Client: What is the aspartate on the loop between the target's helices?

Consultant: It is an acidic landmark of this site on a carph-isopro domain-containing protein from an unclassified Methylobacterium. Every structure and outcome we discuss is computed, and none is measured.

Client: The target sequence is: MSKVKGIIDRFDSAYEVARALNLRNTTQVAQMIKRDSIPAWHWVRLVEAGKERGIVITFEELARMHARPTLTTARPIQLAH

My starting antibody Fv, numbered sequentially along each chain, is: VH: DVQLKQSGPGLVQPSQSLSITCTVSGFSLTSYGVHWVRQSPGKGLEWLGVIYSRGTTYYNAAFISRLTISKDNSKSQVFFKMNSLQANDTGIYYCGRDGKGGGLDYWGQGTSVTVSS VL: DIQMTQTTSSLSASLGDRVTISCRASQDVVVFLNWYQQKPDGTVKLLIYYEDDLASGVPSRFSGSGSGTDYSLTISNLEQEDIATYFCQQRFTETGTFGGGTKLEIK

Computed backbone of the complex, before any changes:
């Protein structure tokens, strides 16, 4: 159930992702998959690489992938605007 | 309804060229890469090369001097051409679609190739 | 280049058995490990990708595991239709090398 796999699989290969992120090989891409997390400093390049290839990746989707789970035992926090 | 159908000659004379066409349906070559793999009694499954959706190709170093992979997106065809065949090139040649995890999720039926001595 | 070794070339088991097929990589391929089934008629089917993800339509009795250089495919309730040769493949590199295969036979 890796959300990162869903992003990586939109590209032709993990190598293509590594090249888009200026990485020498797929090692860091593999680590992103294992951690189910893409470091935020890669997000702009990843979105741009998607656009160049006709692949839709949004900053909102990346942010939601990294959001913490809703706490079931915590009281809801009401926010003033 | 994803299919890869292969055509091409089955018997090849030594030193001649092998040409196989992989015709795909149920997906676009602009969205998926296609790999070529062969199977022989002596070497099992051998990856030969790939053409990705944007046309970028990668080849097995052992074949790069004599192998060309190309495609025509509008005809949904991928072309495999290998020159200078010898007896040890005898085997079954497959095309396969690049899927999740880089796994070949759909395969052609195979083209049996015999290089007569 | 990464070599993939399946030291067991042939394996016999009974219907209903739990069978484990092993694959070793010459270096860590992290998560980029796939498994294929080739039936006697030559048709090939992807079973597992990303080390342990089931491909579409693959029965849940198939599972993958491993870490680093050692990988396994497990069939937990062997059926007659599972007579086949099983191949591992690394996709850590573009070359995508395969193991030598393990032929599974029913006693």
């Amino acid at each position: 159930m890796s959300k990162v796999k869903g992003i990586i699989d939109r590209f032709d290969s993990a190598y293509e992702v590594a090249r888009a992120l200026n990485l020498r090989n797929t090692t860091q891409v593999a680590q992103m998959i294992k951690r189910d997390s893409i470091p935020a400093w890669h997000w702009v390049r990843l979105v741009e690489a998607g656009k160049e290839r006709g692949i839709v990746i949004t900053f909102e989707e990346l942010a939601r992938m990294h959001a913490r789970p809703t706490l079931t035992t915590a009281r809801p926090i009401q926010l003033a605007h | 309804d994803v299919q890869l159908k292969q055509s091409g000659p089955g018997l090849v004379q030594p030193s001649q060229s092998l040409s196989i066409t992989c015709t795909v349906s149920g997906f676009s070559l602009t969205s998926y890469g296609v790999h070529w793999v062969r199977q022989s009694p002596g070497k099992g499954l051998e990856w030969l090369g790939v053409i990705y959706s944007r046309g970028t190709t990668y080849y097995n170093a052992a074949f790069i001097s004599r192998l060309t992979i190309s495609k025509d997106n509008s005809k949904s065809q991928v072309f495999f051409k290998m020159n200078s065949l010898q007896a040890n090139d005898t085997g079954i040649y497959y095309c396969g679609r690049d899927g999740k995890g880089g796994g070949l999720d759909y395969w052609g039926q195979g083209t049996s190739v015999t290089v007569s001595s | 280049d990464i070599q993939m070794t399946q030291t067991t070339s042939s394996l016999s088991a009974s219907l209903g058995d739990r069978v484990t097929i092993s694959c070793r990589a010459s270096q860590d391929v992290v998560v980029f490990l796939n498994w294929y089934q080739q039936k006697p008629d030559g048709t090939v089917k992807l079973l597992i990708y990303y080390e342990d993800d089931l491909a579409s339509g693959v029965p849940s009795r198939f599972s993958g595991s491993g870490s680093g250089t050692d990988y396994s495919l497990t069939i937990s309730n062997l059926e007659q239709e599972d007579i086949a040769t099983y191949f591992c493949q690394q996709r850590f590199t573009e070359t995508g090398t395969f193991g030598g295969g393990t032929k599974l036979e029913i006693k």

How do they meet?

Consultant: That aspartate, target D12, faces heavy-chain CDR-H2, while CDR-H3 reaches target D9. The light-chain loops cover a helical surface including target K5, A14, A30, I33 and K34. We compare each candidate with the reference, the best design so far.

Client: Is heavy-chain S53K, in CDR-H2, bad news for binding?

Consultant: No, binding is predicted to rise. The serine hydrogen-bonds to target D12. The lysine forms a salt bridge with it and also hydrogen-bonds to the backbone of target R10, so length and positive charge both seem useful. This candidate becomes the reference.

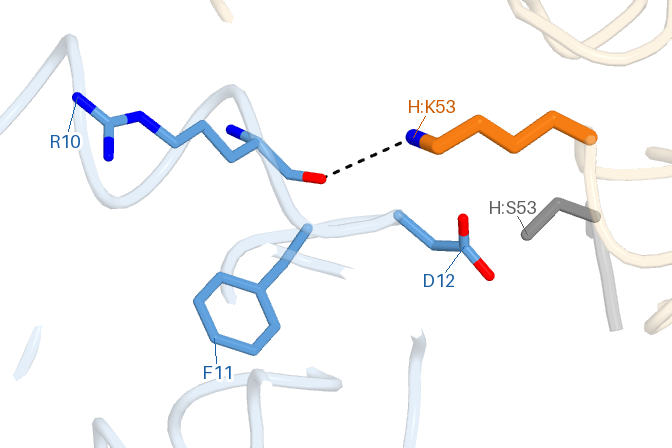
Heavy-chain S53K beside target R10, F11 and D12, with the old side chain gray, the new one orange and target residues blue. Here and below, any dashes link polar atoms that lie close in one sampled model; the text counts only contacts that most of the models share.

Client: What does heavy-chain T56I, in the same loop, do to complex formation?

Consultant: It is predicted to leave it about the same. Threonine and isoleucine both only graze target D12, so trading a hydroxyl for more hydrocarbon probably matters little here. The reference stays.

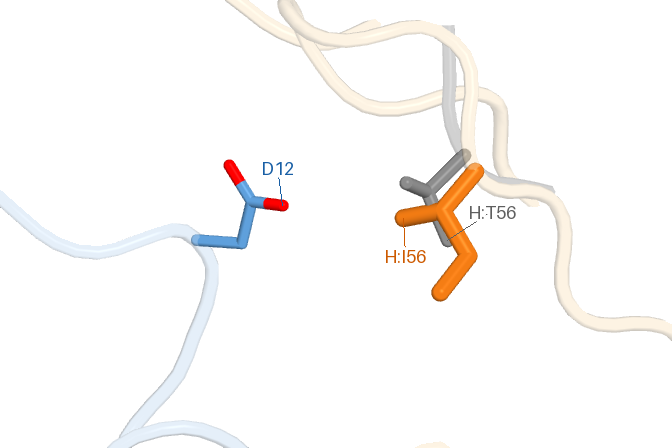
Heavy-chain T56I with target D12.

Client: Is binding better after light-chain F32V, in CDR-L1?

Consultant: No, it is predicted to be far worse. The phenylalanine lies against target A14, A30 and I33, a nonpolar patch. With valine there is no reliable model of the complex, but such a short side chain presumably cannot fill the ring's space.

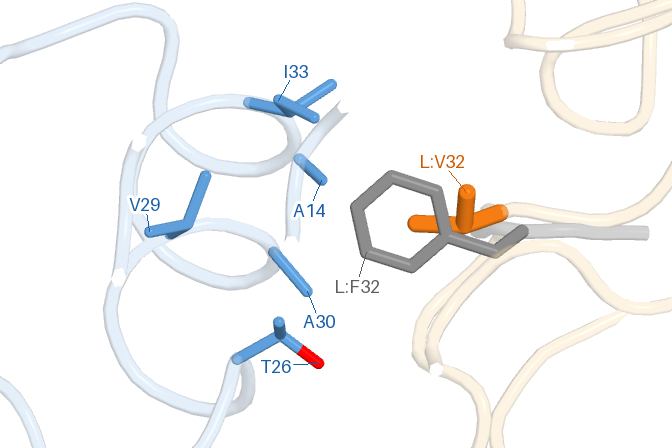
Light-chain F32V with target A14, T26, V29, A30 and I33.

Client: Where does light-chain D53Y, in CDR-L2, land relative to the reference?

Consultant: Far below it in the predictions. The aspartate forms a salt bridge with target K5, which neutral tyrosine cannot do. The candidate's placement is uncertain, so blaming the lost charge is an inference.

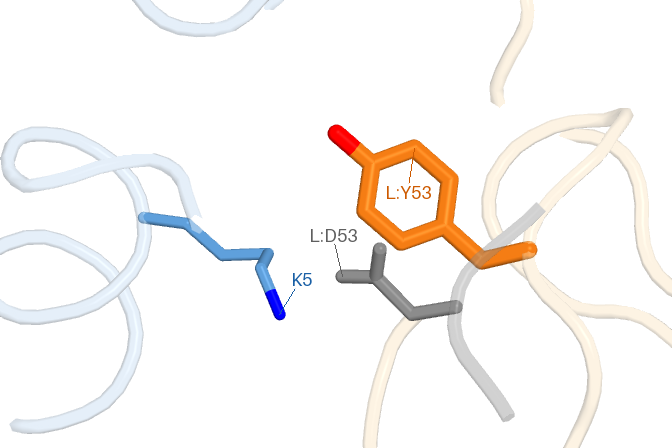
Light-chain D53Y with target K5.

Client: Does light-chain V31F, in CDR-L1, sacrifice binding strength?

Consultant: Yes, a great deal of predicted strength. The valine rests against target I33 and K34, whereas the candidate has no convincing fit. Phenylalanine keeps the nonpolar character, so its bulk is the likely problem.

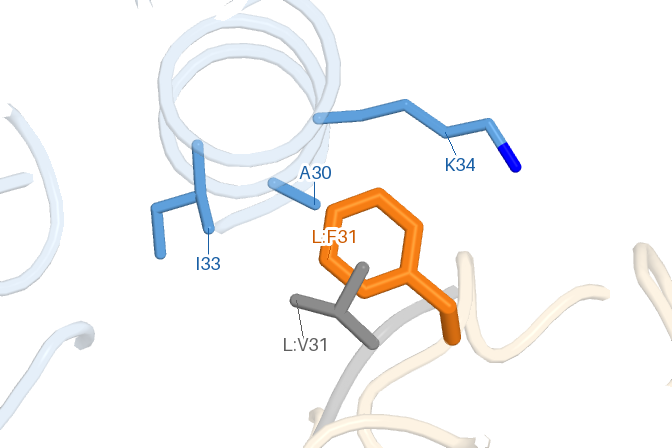
Light-chain V31F with target A30, I33 and K34.

Client: Any binding penalty from light-chain Y50D, in CDR-L2?

Consultant: Yes, a large predicted penalty. The tyrosine packs against target K5, D9 and I33 and hydrogen-bonds to D9. Aspartate removes the ring and would put a negative charge near that acidic residue. Either could explain why no dependable arrangement emerges.

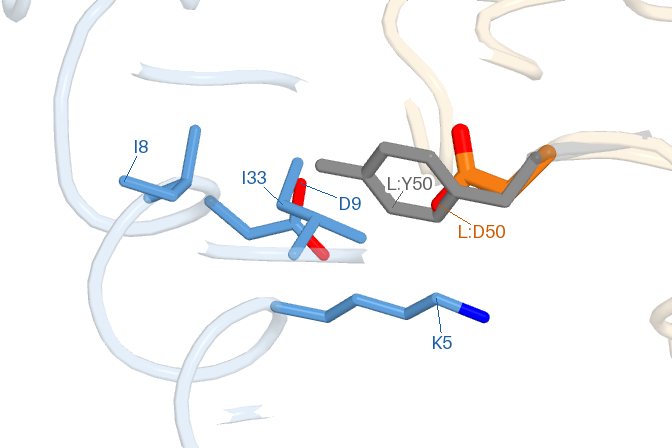
Light-chain Y50D, laid onto the earlier design's pose, with target K5, I8, D9 and I33.

Client: Is light-chain F32Y bad news?

Consultant: Yes, predicted binding suffers badly. Tyrosine keeps the ring that covers target A14, A30 and I33, yet the complex cannot be modelled with confidence. The added hydroxyl may lack room or a polar partner. Together with the valine result, this suggests a pocket particular about both size and polarity.

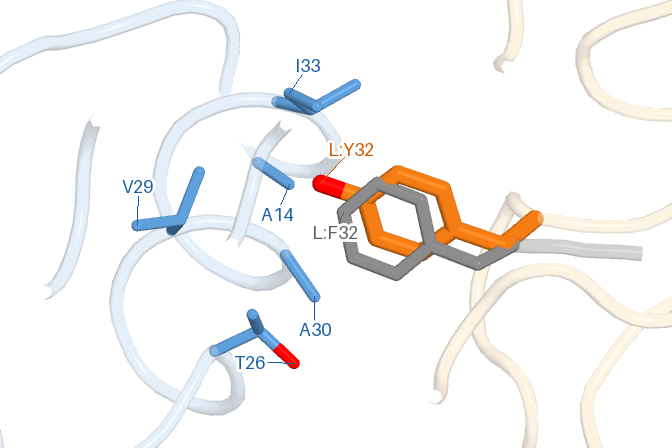
Light-chain F32Y with target A14, T26, V29, A30 and I33.

Client: What do you expect for complex formation with heavy-chain Y52D, in CDR-H2?

Consultant: It is predicted to be strongly disfavoured. The tyrosine leans on target D12, and the candidate yields no trustworthy structure. Aspartate probably loses that packing while setting one acid against another.

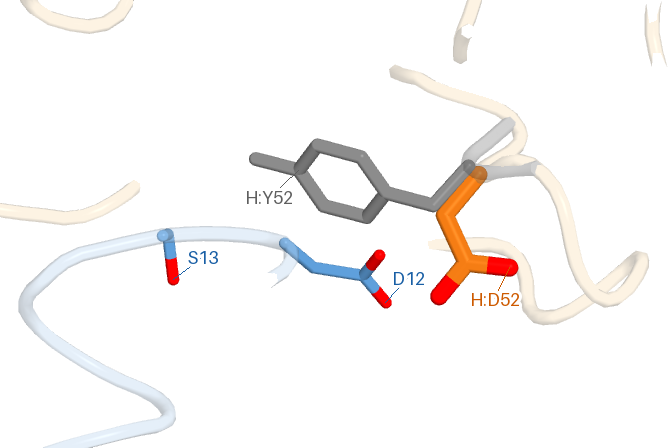
Heavy-chain Y52D, laid onto the earlier design's pose, with target D12 and S13.

Client: Does light-chain V31R make binding better, or not?

Consultant: Not better: the prediction is much worse, with no well-defined complex. Where valine tucks against target I33 and K34, arginine would bring a long side chain and a positive charge near the lysine. Excess size is what it shares with phenylalanine.

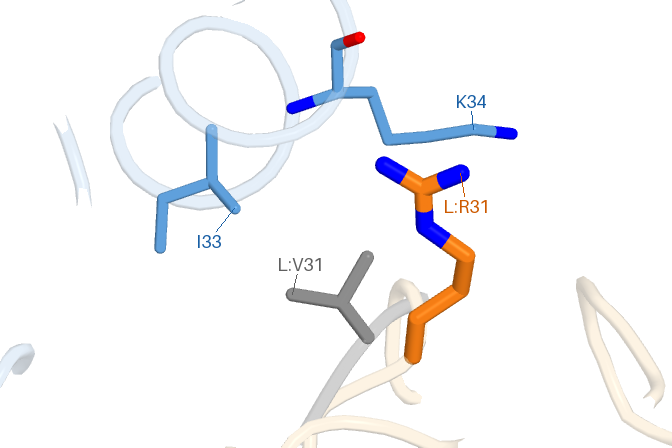
Light-chain V31R, laid onto the earlier design's pose, with target I33 and K34.

Client: Where does light-chain D53Q land?

Consultant: Far below the reference, by prediction, and without a settled position on the target. Glutamine can hydrogen-bond, but it cannot replace the salt bridge to target K5. Since tyrosine is also neutral and also fares badly, the negative charge seems to be what counts.

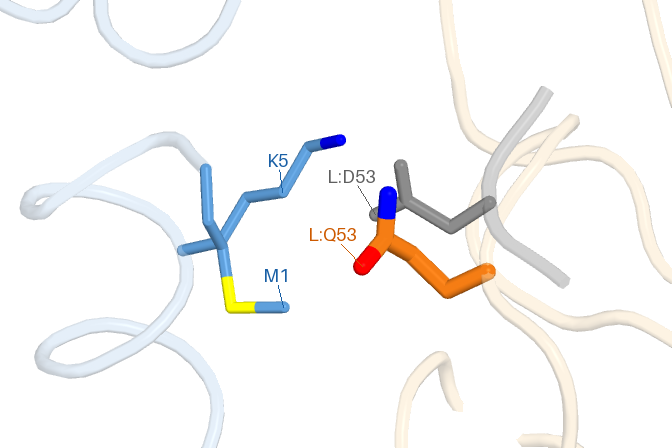
Light-chain D53Q with target M1 and K5.

Client: Is strength sacrificed with light-chain Y50K?

Consultant: Yes, predicted strength falls sharply. Lysine might in principle pair with target D9, but it gives up the ring's packing against target K5, D9 and I33, and no credible complex results. With both charges faring poorly here, the tyrosine's shape and hydroxyl probably matter more than charge.

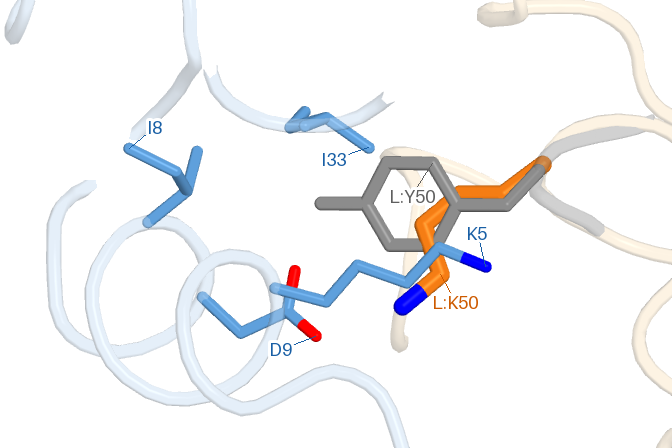
Light-chain Y50K, laid onto the earlier design's pose, with target K5, I8, D9 and I33.

Client: Any penalty from light-chain V31I?

Consultant: Yes, a clear predicted penalty, though milder than with phenylalanine or arginine. Isoleucine keeps the contacts with target I33 and K34 and adds target A30, but neighbouring light-chain V30 loses its contact with K34. Even one extra carbon may crowd this spot, and an added contact need not mean a better fit.

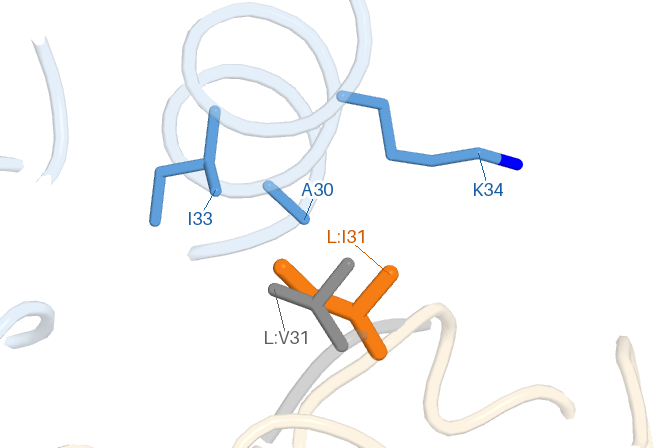
Light-chain V31I with target A30, I33 and K34.

Client: Is light-chain E94F, in CDR-L3, bad news for binding?

Consultant: Yes, binding is expected to suffer greatly. In the reference, the glutamate hydrogen-bonds to target S13 and lies along target Y15. Phenylalanine cannot make that bond, and its ring may not fit. The candidate's structure is too uncertain to separate those causes.

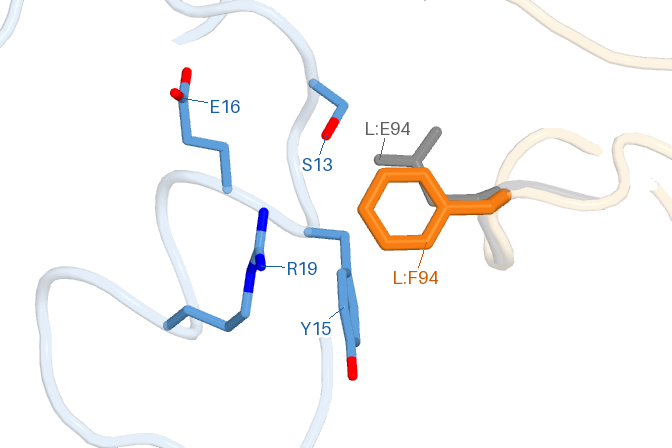
Light-chain E94F with target S13, Y15, E16 and R19.

Client: How does light-chain V30G, in CDR-L1, affect complex formation?

Consultant: Complex formation is predicted to be favoured. The valine packs against target A30 and K34, whereas glycine only brushes A30. Meanwhile, light-chain F32 gains contact with target V29. Removing the side chain may let the loop settle and seat that ring better. This candidate becomes the reference.

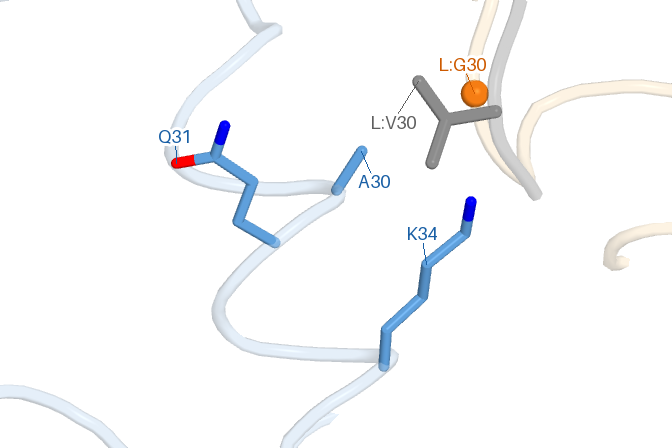
Light-chain V30G with target A30, Q31 and K34.

Client: Is binding better after heavy-chain Y52R?

Consultant: No, it is predicted to be worse. Arginine packs on target D12, as tyrosine does, and adds a hydrogen bond to its backbone. However, heavy-chain K53 loses its salt bridge to D12. Tyrosine seems to provide packing without disturbing that pair, which neither charged replacement appears to manage.

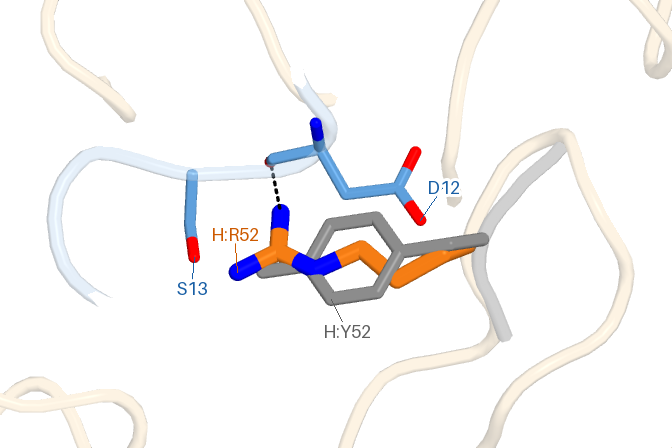
Heavy-chain Y52R with target D12 and S13.

Client: Which design comes out best overall?

Consultant: The one carrying heavy-chain S53K + light-chain V30G. It is predicted to bind far better than the starting design, and its interface is modelled with confidence.

Its sequence is: VH: DVQLKQSGPGLVQPSQSLSITCTVSGFSLTSYGVHWVRQSPGKGLEWLGVIYKRGTTYYNAAFISRLTISKDNSKSQVFFKMNSLQANDTGIYYCGRDGKGGGLDYWGQGTSVTVSS VL: DIQMTQTTSSLSASLGDRVTISCRASQDVGVFLNWYQQKPDGTVKLLIYYEDDLASGVPSRFSGSGSGTDYSLTISNLEQEDIATYFCQQRFTETGTFGGGTKLEIK

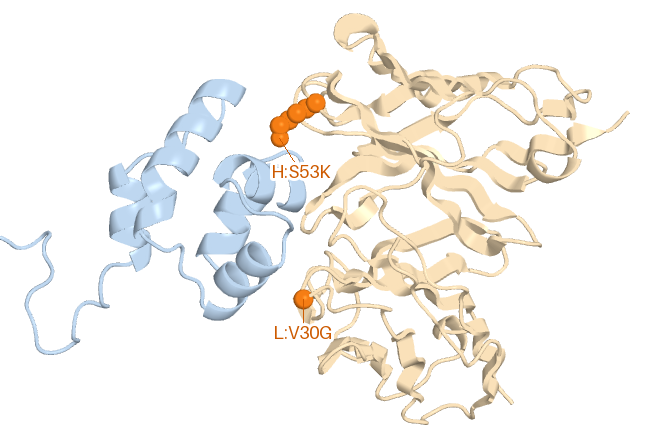
The whole final complex, with the target pale blue, the binder pale orange and the side chains that differ from the start as orange spheres.

Client: So what does this target want from a binder?

Consultant: The predictions favour opposite charges in specific places: lysine at heavy-chain 53 for target D12, and aspartate at light-chain 53 for target K5. They favour tyrosine at heavy-chain 52 against target D12, and at light-chain 50 against target K5, D9 and I33. Glutamate suits light-chain 94, beside target S13 and Y15.

Over the target's largely nonpolar patch of A14, V29, A30 and I33, they favour phenylalanine at light-chain 32, with a compact valine at 31 and glycine at 30. Heavy-chain 56 accepts threonine or isoleucine. Heavy-chain K100 and G101 also contact target D9, and light-chain F92 meets target N25, T26 and T27, but no swap tests them.

The predictions argue against enlarging light-chain V31, shrinking light-chain F32 or adding a hydroxyl to it, neutralising light-chain D53, putting phenylalanine at light-chain 94, or replacing heavy-chain Y52 or light-chain Y50 with a charged residue.